Q: The target is an extra-cytoplasmic solute receptor from Burkholderiales.

Target sequence: MRLSAFGMLSLAILASLPVLQAKAQERERAPLRLVVPYAAGGTTDYVARLLQKPLGEFLKQTVIVENRPGAAGTIGTDNVAKAPADGNTLLFGNQGPNALAPTLRKTPYDALNDLRPLTTIAFMPLVLMTSAEKGPRSLELLLQQARKPGANVNYGSSGIGSLAHLTAVEFSRRGKLEMTHIPYQGGSQVATGLLQGDIQCSFATSLESASMVRSGRMRVLGVAAAHRVPSMPHIPAIAEVLPGFESVLWFAAFAPKGTRDEDAIRLRDALVKAVESADFRRYLAENHAEARASTPEQLTQLIQRDMQHWADVARTARVAM

Starting minibinder sequence: MVEEAKKEVKERIEELGLTPLDIQPIGDMLMAWAVDKNDNVKTFYFYMDTGDPEQVKPGDDDE

A model of the two together, with the target as the first chain:
């Protein structure tokens, strides 16, 4: 018989190779780049960093948050649109680079065709914020003041064509308000303008407003959502007085267009599990936001709907970039 | 520890002559809002390490 003790030893060595290869493959998986097209510490970066740990756990892969700011999120978005389609790069995007910028001006990427949509991540309604000391004490009082002919009501934003700016344009139109836009370079300068009385209100994310409200320096007049936010039950939804008014910042994940189906499924499955994790849901709820995943098709429809809606708002108000 | 890092951030902000308004955790960081005597608002970001926060410099396009 030619099956000797040497043959049995060789068979045992062969049986151990798949286990060693599986361990090596797990250790050799390249880190996932989660590209955030805004500066560290902002709202988009915050949500991405909340997602980082559960995403890495479900992928069994190191996730690195990489900030690539500039040009209202279009630099970082273009970086991902042109990245290798190897399953190791994701855009953590939002309306800015994925819907607003392509609608308002020329971008170096095609927002619908150069990225592969995977899922939404979270929804964060805008809030209408004012100085607690110097501003209107209620949404109704603001509306009364701003409806008067010759009203000297100023509103701020962190830039021309931003979601906050366009939201205020629609708010003014729907409310029949006379308000003047004062653009600022960032959220802290908007907050300064509110505290100093240079502006009377501004739309902001719930995250941006929370610290200033907690400090007693700011007041939320209303939420730009269809319904009141459960964590702020005393704050009216603006839709209660302007039916159908809604402005909700969404966050979503995208891969480069050429990403293979196997990688897209793997990435999306882990993203959905991370979005549905208890800690991620809890952290977002504490910041008046909702964790909510979608299908790729639902995300595409959301982008197209926002492109159409905000283009209409900008055109009607003659907002140009 | 989050509370120890908040205390250190508060002290650093006060050393700059500012009044801290709020300091909250945000992932691995602390986000702090402060104001000067003229109501100019400043924001600060720190990587949170146990009792020894390291400041993050904001990006060029936003603060």
């Amino acid at each position: 018989m030619r099956l000797s003790a040497f043959g049995m030893l060789s068979l045992a060595i062969l049986a151990s190779l798949p286990v060693l290869q599986a361990k090596a493959q797990e250790r050799e998986r390249a880190p996932l780049r989660l590209v955030v097209p805004y500066a560290a510490g902002g709202t988009t970066d915050y949500v991405a960093r909340l997602l980082q740990k559960p995403l890495g756990e479900f992928l069994k892969q190191t996730v690195i948050v990489e900030n690539r700011p500039g040009a209202a999120g279009t630099i970082g978005t273009d970086n991902v649109a042109k990245a290798p389609a190897d399953g190791n790069t994701l855009l953590f995007g939002n309306q800015g680079p994925n819907a607003l910028a392509p609608t308002l001006r020329k971008t170096p990427y095609d927002a619908l065709n150069d990225l592969r949509p995977l899922t939404t991540i979270a929804f964060m309604p805008l809030v209408l914020m004012t100085s607690a000391e110097k501003g209107p004490r209620s949404l109704e009082l603001l509306l009364q003041q701003a409806r008067k002919p010759g009203a000297n009501v100023n509103y701020g934003s962190s830039g021309i064509g931003s979601l906050a700016h366009l939201t205020a344009v629609e708010f003014s139109r729907r409310g029949k308000l006379e308000m003047t836009h004062i653009p600022y370079q960032g959220g802290s300068q908007v907050a300064t303008g509110l505290l100093q009385g240079d502006i009377q209100c501004s739309f902001a994310t719930s995250l941006e407003s929370a610290s200033m409200v907690r400090s007693g320096r700011m007041r939320v007049l209303g939420v730009a959502a269809a319904h009141r936010v459960p964590s702020m039950p005393h704050i009216p939804a603006i839709a209660e007085v302007l039916p159908g008014f809604e402005s909700v910042l969404w966050f979503a994940a995208f891969a480069p267009k050429g990403t293979r189906d196997e990688d897209a499924i793997r990435l999306r499955d882990a993203l959905v599990k991370a979005v549905e994790s208890a800690d991620f849901r809890r952290y977002l709820a504490e910041n008046h936001a909702e964790a909510r995943a979608s299908t790729p098709e639902q995300l595409t429809q959301l982008i197209q709907r926002d492109m159409q809606h905000w283009a209409d708002v900008a055109r009607t108000a003659r907002v140009a970039m | 520890m989050v509370e120890e890092a908040k205390k250190e951030v508060k002290e650093r902000i006060e050393e700059l002559g500012l009044t801290p308004l709020d300091i909250q955790p945000i992932g691995d960081m602390l986000m702090a809002w402060a104001v000067d005597k003229n109501d100019n608002v400043k924001t600060f970001y720190f990587y949170m390490d146990t009792g020894d926060p390291e400041q993050v410099k904001p990006g060029d396009d936003d603060e």

A: All structures and binding effects discussed here are computed predictions, not measurements.

Q: Does the binder edit D62F weaken the interaction with the target?

A: No, the predicted interaction is essentially unaffected. Binder D62, in a loop, has no lasting contact, and phenylalanine only grazes target S158. The starting sequence remains the best design so far.

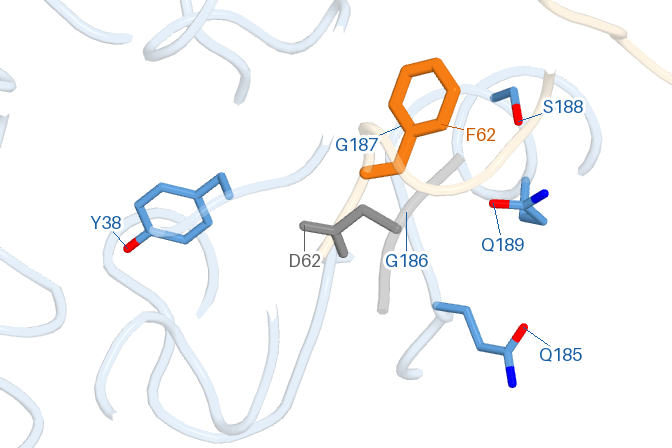
Binder edit D62F beside target Y38, Q185, G186, G187, S188 and Q189, with the old side chain gray, the new one orange and target residues blue. Each close-up shows one of several predicted models, with close polar atoms joined by dashes; the text counts only contacts that most of the models share.

Q: Should L21N with M31V be considered a gain-of-binding design?

A: No, it is predicted to lose binding. Binder L21, on the first strand, rests against target M212, S215 and R217, while binder M31, on the second, brushes target G41. The edited binder cannot be placed reliably, so its contacts are unknown. A polar asparagine may suit leucine's spot poorly, but either edit could be responsible. Neither is kept.

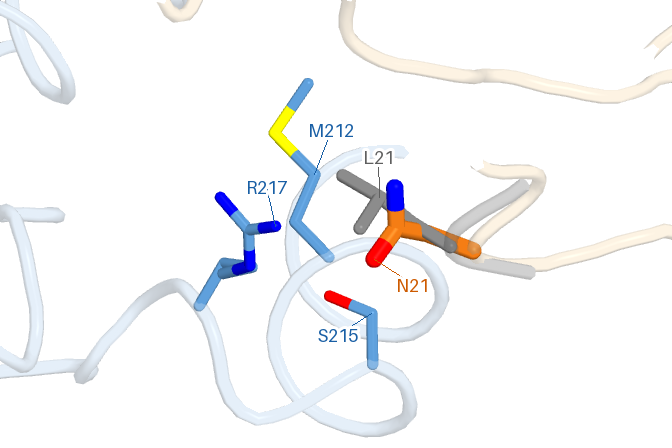
Binder edit L21N with target M212, S215 and R217.

Q: I only have budget for designs that improve binding. Does Y47H qualify?

A: It doesn't; predicted binding is flat. The tyrosine, on the binder's third strand, only skims target R49. Histidine has no consistent contact, and the binder shifts position. That faint touch appears to matter little, and the starting design stays.

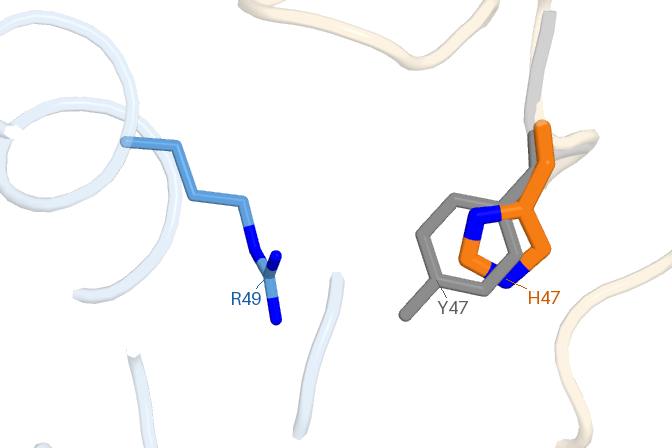
Binder edit Y47H with target R49.

Q: Does M31K with V56M weaken the interaction?

A: No, the modelled interaction tightens greatly. Where methionine only brushes target G41, binder K31 lies against it and hydrogen-bonds to its backbone. Glycine has no side chain to shield its backbone, which plausibly suits a long donor like lysine. In a binder loop, V56 grazes target A40, while M56 has no stable contact in this design. The contacts point to lysine, but the credit cannot be split between the edits. Both carry forward in the new best design so far.

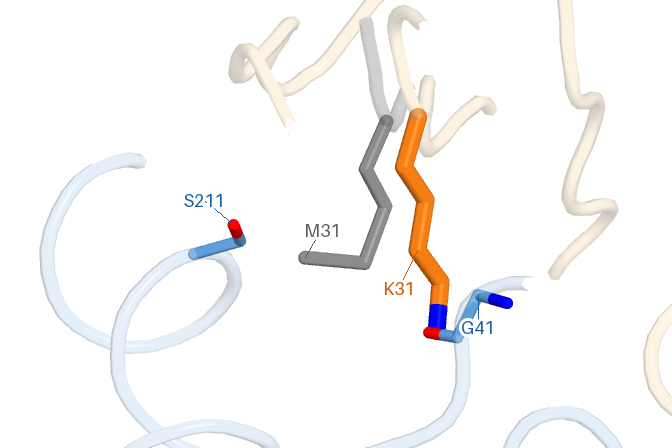
Binder edit M31K with target G41 and S211.

Q: Should adding Y45L count as a gain of binding?

A: Yes, it is predicted to gain binding. On the binder's third strand, tyrosine sits against target A40, whereas leucine meets both A40 and G41. A compact nonpolar side chain may fit these small loop residues better than a broad ring. Elsewhere, binder Q24, M29 and D61 pick up contacts with target Y46, A40 and S188, respectively. Y45L is kept.

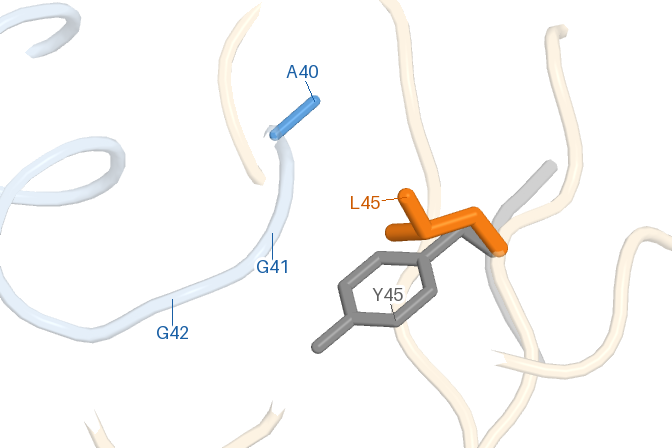
Binder edit Y45L with target A40, G41 and G42.

Q: Does P53L qualify for my improvements-only budget?

A: It qualifies; computed binding goes up. Neither residue, on the binder's fourth strand, holds a contact with the target, so direct contacts don't explain the gain. Proline lacks the backbone NH used in strand pairing, so leucine may steady the fold. Binder D62 also loses a close approach to the similarly charged target E208. P53L joins M31K, V56M and Y45L in the best design so far.

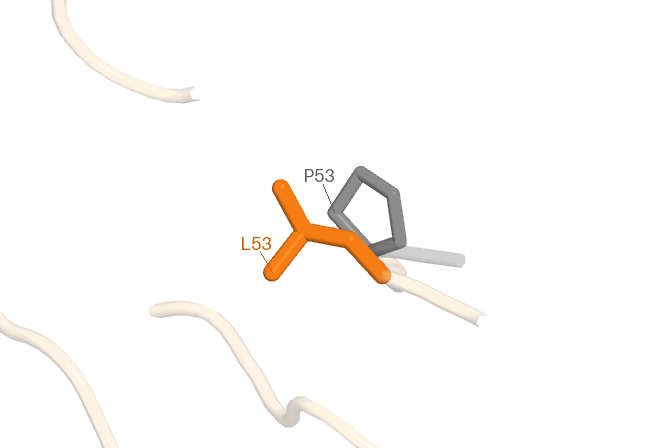
Binder edit P53L, with no target residue near enough to be drawn.

Q: Does E63V weaken that design's interaction with the target?

A: No, it is expected to be essentially unaffected. E63, the binder's last residue, touches and hydrogen-bonds to target Y38, and its backbone bonds to target T44. Valine settles instead against target L126, A164 and T205, with its backbone bonding to target S158, S162, L163 and A164. Neighboring contacts change too, so the tail seems to trade one arrangement for a comparable one. The edit is not kept.

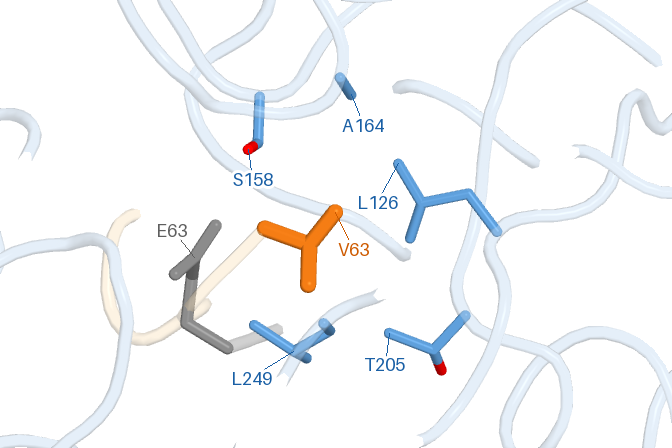
Binder edit E63V, with the old binder overlaid on the new pose, beside target L126, S158, A164, T205 and L249.

Q: Should E63F be considered a gain-of-binding edit?

A: No, its predicted effect is neutral. Phenylalanine keeps the backbone bonds to target T44 and nestles among target Y38, L163, T205 and L249, but gives up the hydrogen bond to Y38. Binder G59 also loses its backbone bond to target Q185. The added packing may merely offset these losses, and glutamate stays.

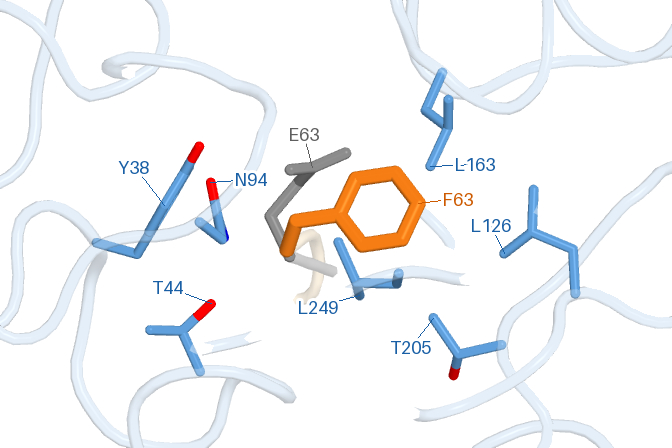
Binder edit E63F with target Y38, T44, N94, L126, L163, T205 and L249.

Q: I can only pay for better binding. Does I26A with W33F qualify?

A: It doesn't; predicted binding goes down. Binder I26, on the first strand, spans target G41 and Y46, while alanine reaches only Y46. On the binder's second strand, F33 meets target S211 and M212 just as W33 does. Both edits shrink a hydrophobic side chain and probably bury less surface, so either could contribute. Both are dropped.

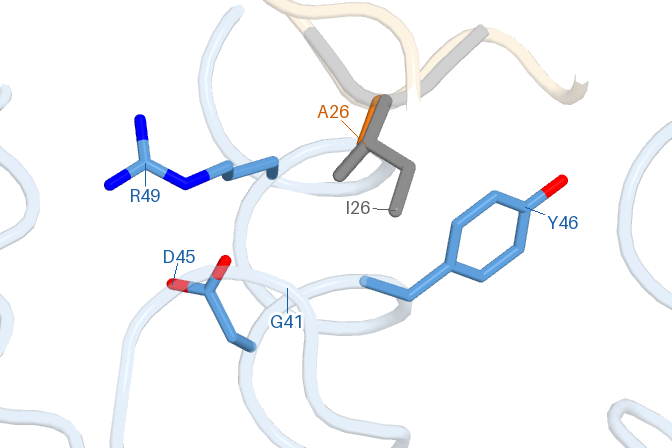
Binder edit I26A with target G41, D45, Y46 and R49.

Q: Does L45M weaken the interaction?

A: No, the modelled interaction is about the same. Methionine keeps leucine's contact with target G41, though not A40, so another unringed, nonpolar side chain seems acceptable. Binder D62 comes near target E208 again, suggesting that this repulsion alone costs little. Leucine stays.

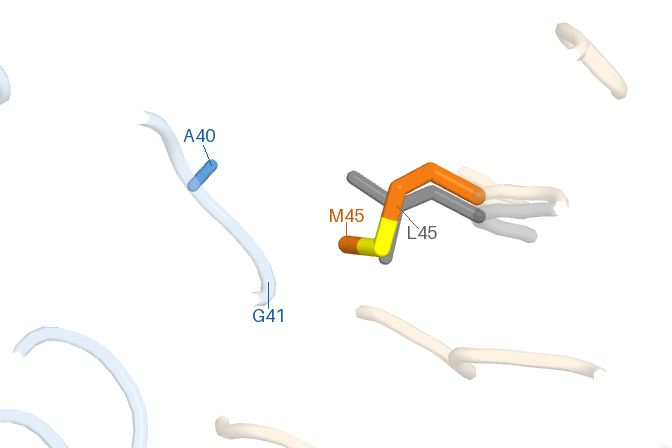
Binder edit L45M with target A40 and G41.

Q: Is Q24V with D61L a gain-of-binding design?

A: No, computed binding holds level. Binder Q24, on the first strand, leans on target Y46, while valine only skims target Y46, S211 and R214. In the binder's tail, D61 hydrogen-bonds to target G187 and S188; leucine lies against target A39 instead. New hydrogen bonds from binder D60 and D62 to the target backbone may compensate. Neither edit is kept.

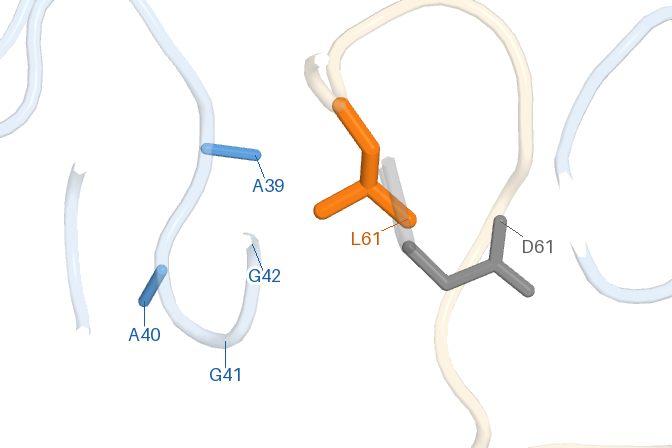
Binder edit D61L, with the old binder overlaid on the new pose, beside target A39, A40, G41 and G42.

Q: Does Q24I with K42Y earn a place in my budget?

A: It doesn't; expected binding is flat. Isoleucine rests on target Y46 as glutamine does, and binder position 42, on the third strand, has no persistent contact as lysine or tyrosine. The edited side chains appear to add nothing, and the best design so far stands.

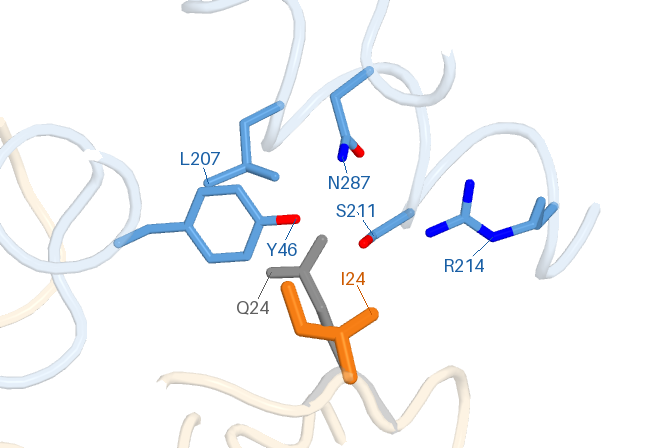
Binder edit Q24I with target Y46, L207, S211, R214 and N287.

Q: Does E63H weaken the interaction?

A: No, the prediction is essentially unchanged. Histidine loses glutamate's hydrogen bond to target Y38 but still touches that ring, reaches target L249 and keeps the backbone bonds to target T44. Those bonds need no particular side chain, which may help it fit. The edit is not carried forward.

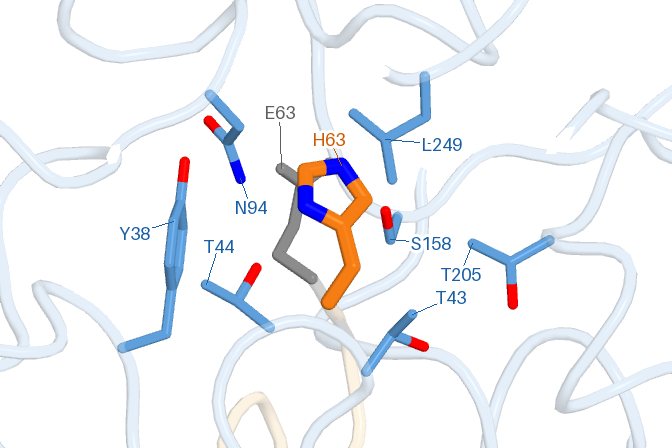
Binder edit E63H with target Y38, T43, T44, N94, S158, T205 and L249.

Q: Should N40H with D61H be considered a gain of binding?

A: No, the pair is predicted to be neutral. On the binder's third strand, H40 reproduces asparagine's contact with target T192 and hydrogen bond to target Q196. Binder H61 leaves target G187 and S188 to lie against target A39 and bond to the backbone of target A40. It looks like an even exchange, and neither edit is kept.

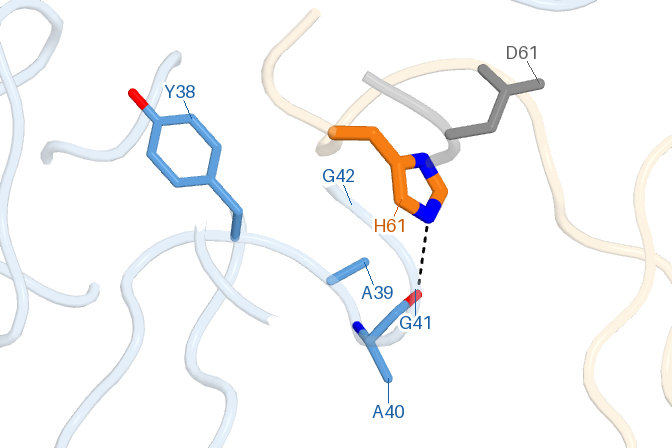
Binder edit D61H, with the old binder overlaid on the new pose, beside target Y38, A39, A40, G41 and G42.

Q: With my budget limited to improvements, does L45G qualify?

A: It doesn't; modelled binding goes down. Glycine has no side chain to replace leucine's packing against target A40 and G41, and its flexibility may loosen the strand. Binder Q24 and M29 also lose touch with target Y46 and R49, respectively. Leucine stays.

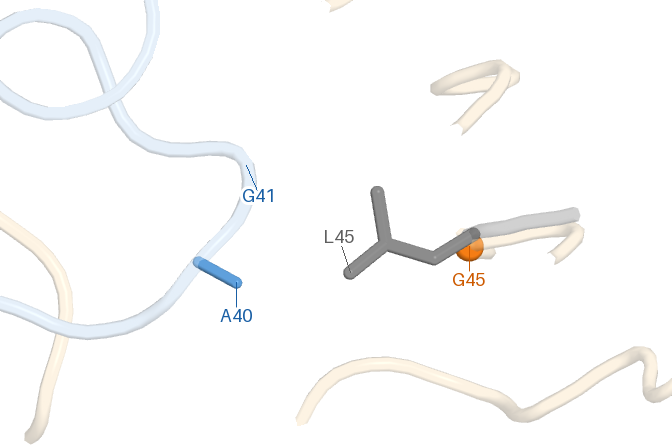
Binder edit L45G with target A40 and G41.

Q: Does L21V with K31I weaken the interaction?

A: Yes, it weakens the predicted interaction. The shorter binder V21 still meets target M212 and R217 but misses S215. Binder I31 touches target G41 but cannot supply lysine's hydrogen bond. Binder D39 also loses its salt bridge to target R217. Any of these losses could matter, so neither edit can be blamed alone, and both are dropped.

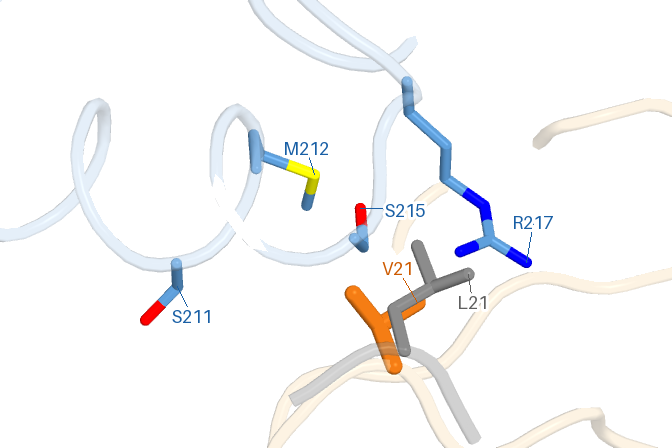
Binder edit L21V with target S211, M212, S215 and R217.

Q: Which design is best overall?

A: The one carrying M31K, Y45L, P53L and V56M. It is predicted to bind far better than the start, and its interface is modelled with confidence.

Final sequence: MVEEAKKEVKERIEELGLTPLDIQPIGDMLKAWAVDKNDNVKTFLFYMDTGDLEQMKPGDDDE

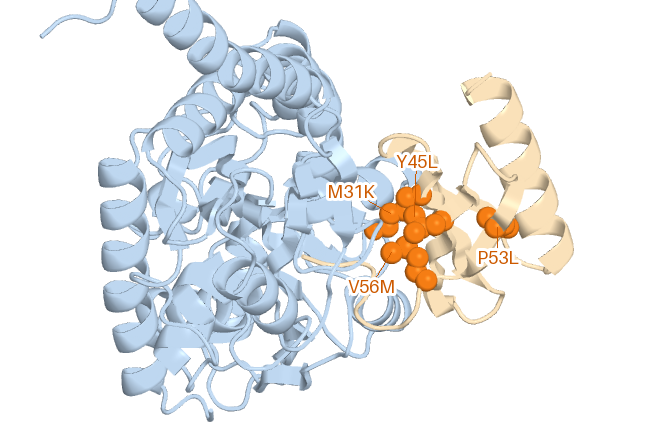
The whole final complex, with the target pale blue, the binder pale orange and side chains that differ from the start as orange spheres.

Q: What does this target want from a binder?

A: At the target's A40 and G41 loop, the predictions favor close packing and a hydrogen bond to the backbone. Binder position 45 does best with leucine or methionine, and less well with tyrosine or glycine. Binder K31 supplies the hydrogen bond, though its gain is seen only together with M56, which also touches target G41 in the final design. Away from the interface, leucine is favored over proline at binder position 53.

Around target Y46 and the stretch from S211 to R217, the predictions favor keeping the binder's substantial hydrophobic residues, L21, I26 and W33, although that evidence comes from paired edits. Binder D22 and D39 form salt bridges with target R214 and R217, and binder V41 lies along the target helix from S188 to L195, but no edit tests these three.

Binder positions 24, 40 and 61 to 63 tolerate the replacements tried, with no predicted gain even when new contacts appear. The predictions argue against stripping the side chain from binder position 45 and, less certainly, against shrinking those three hydrophobic residues, making position 21 polar or removing the hydrogen-bond donor at position 31.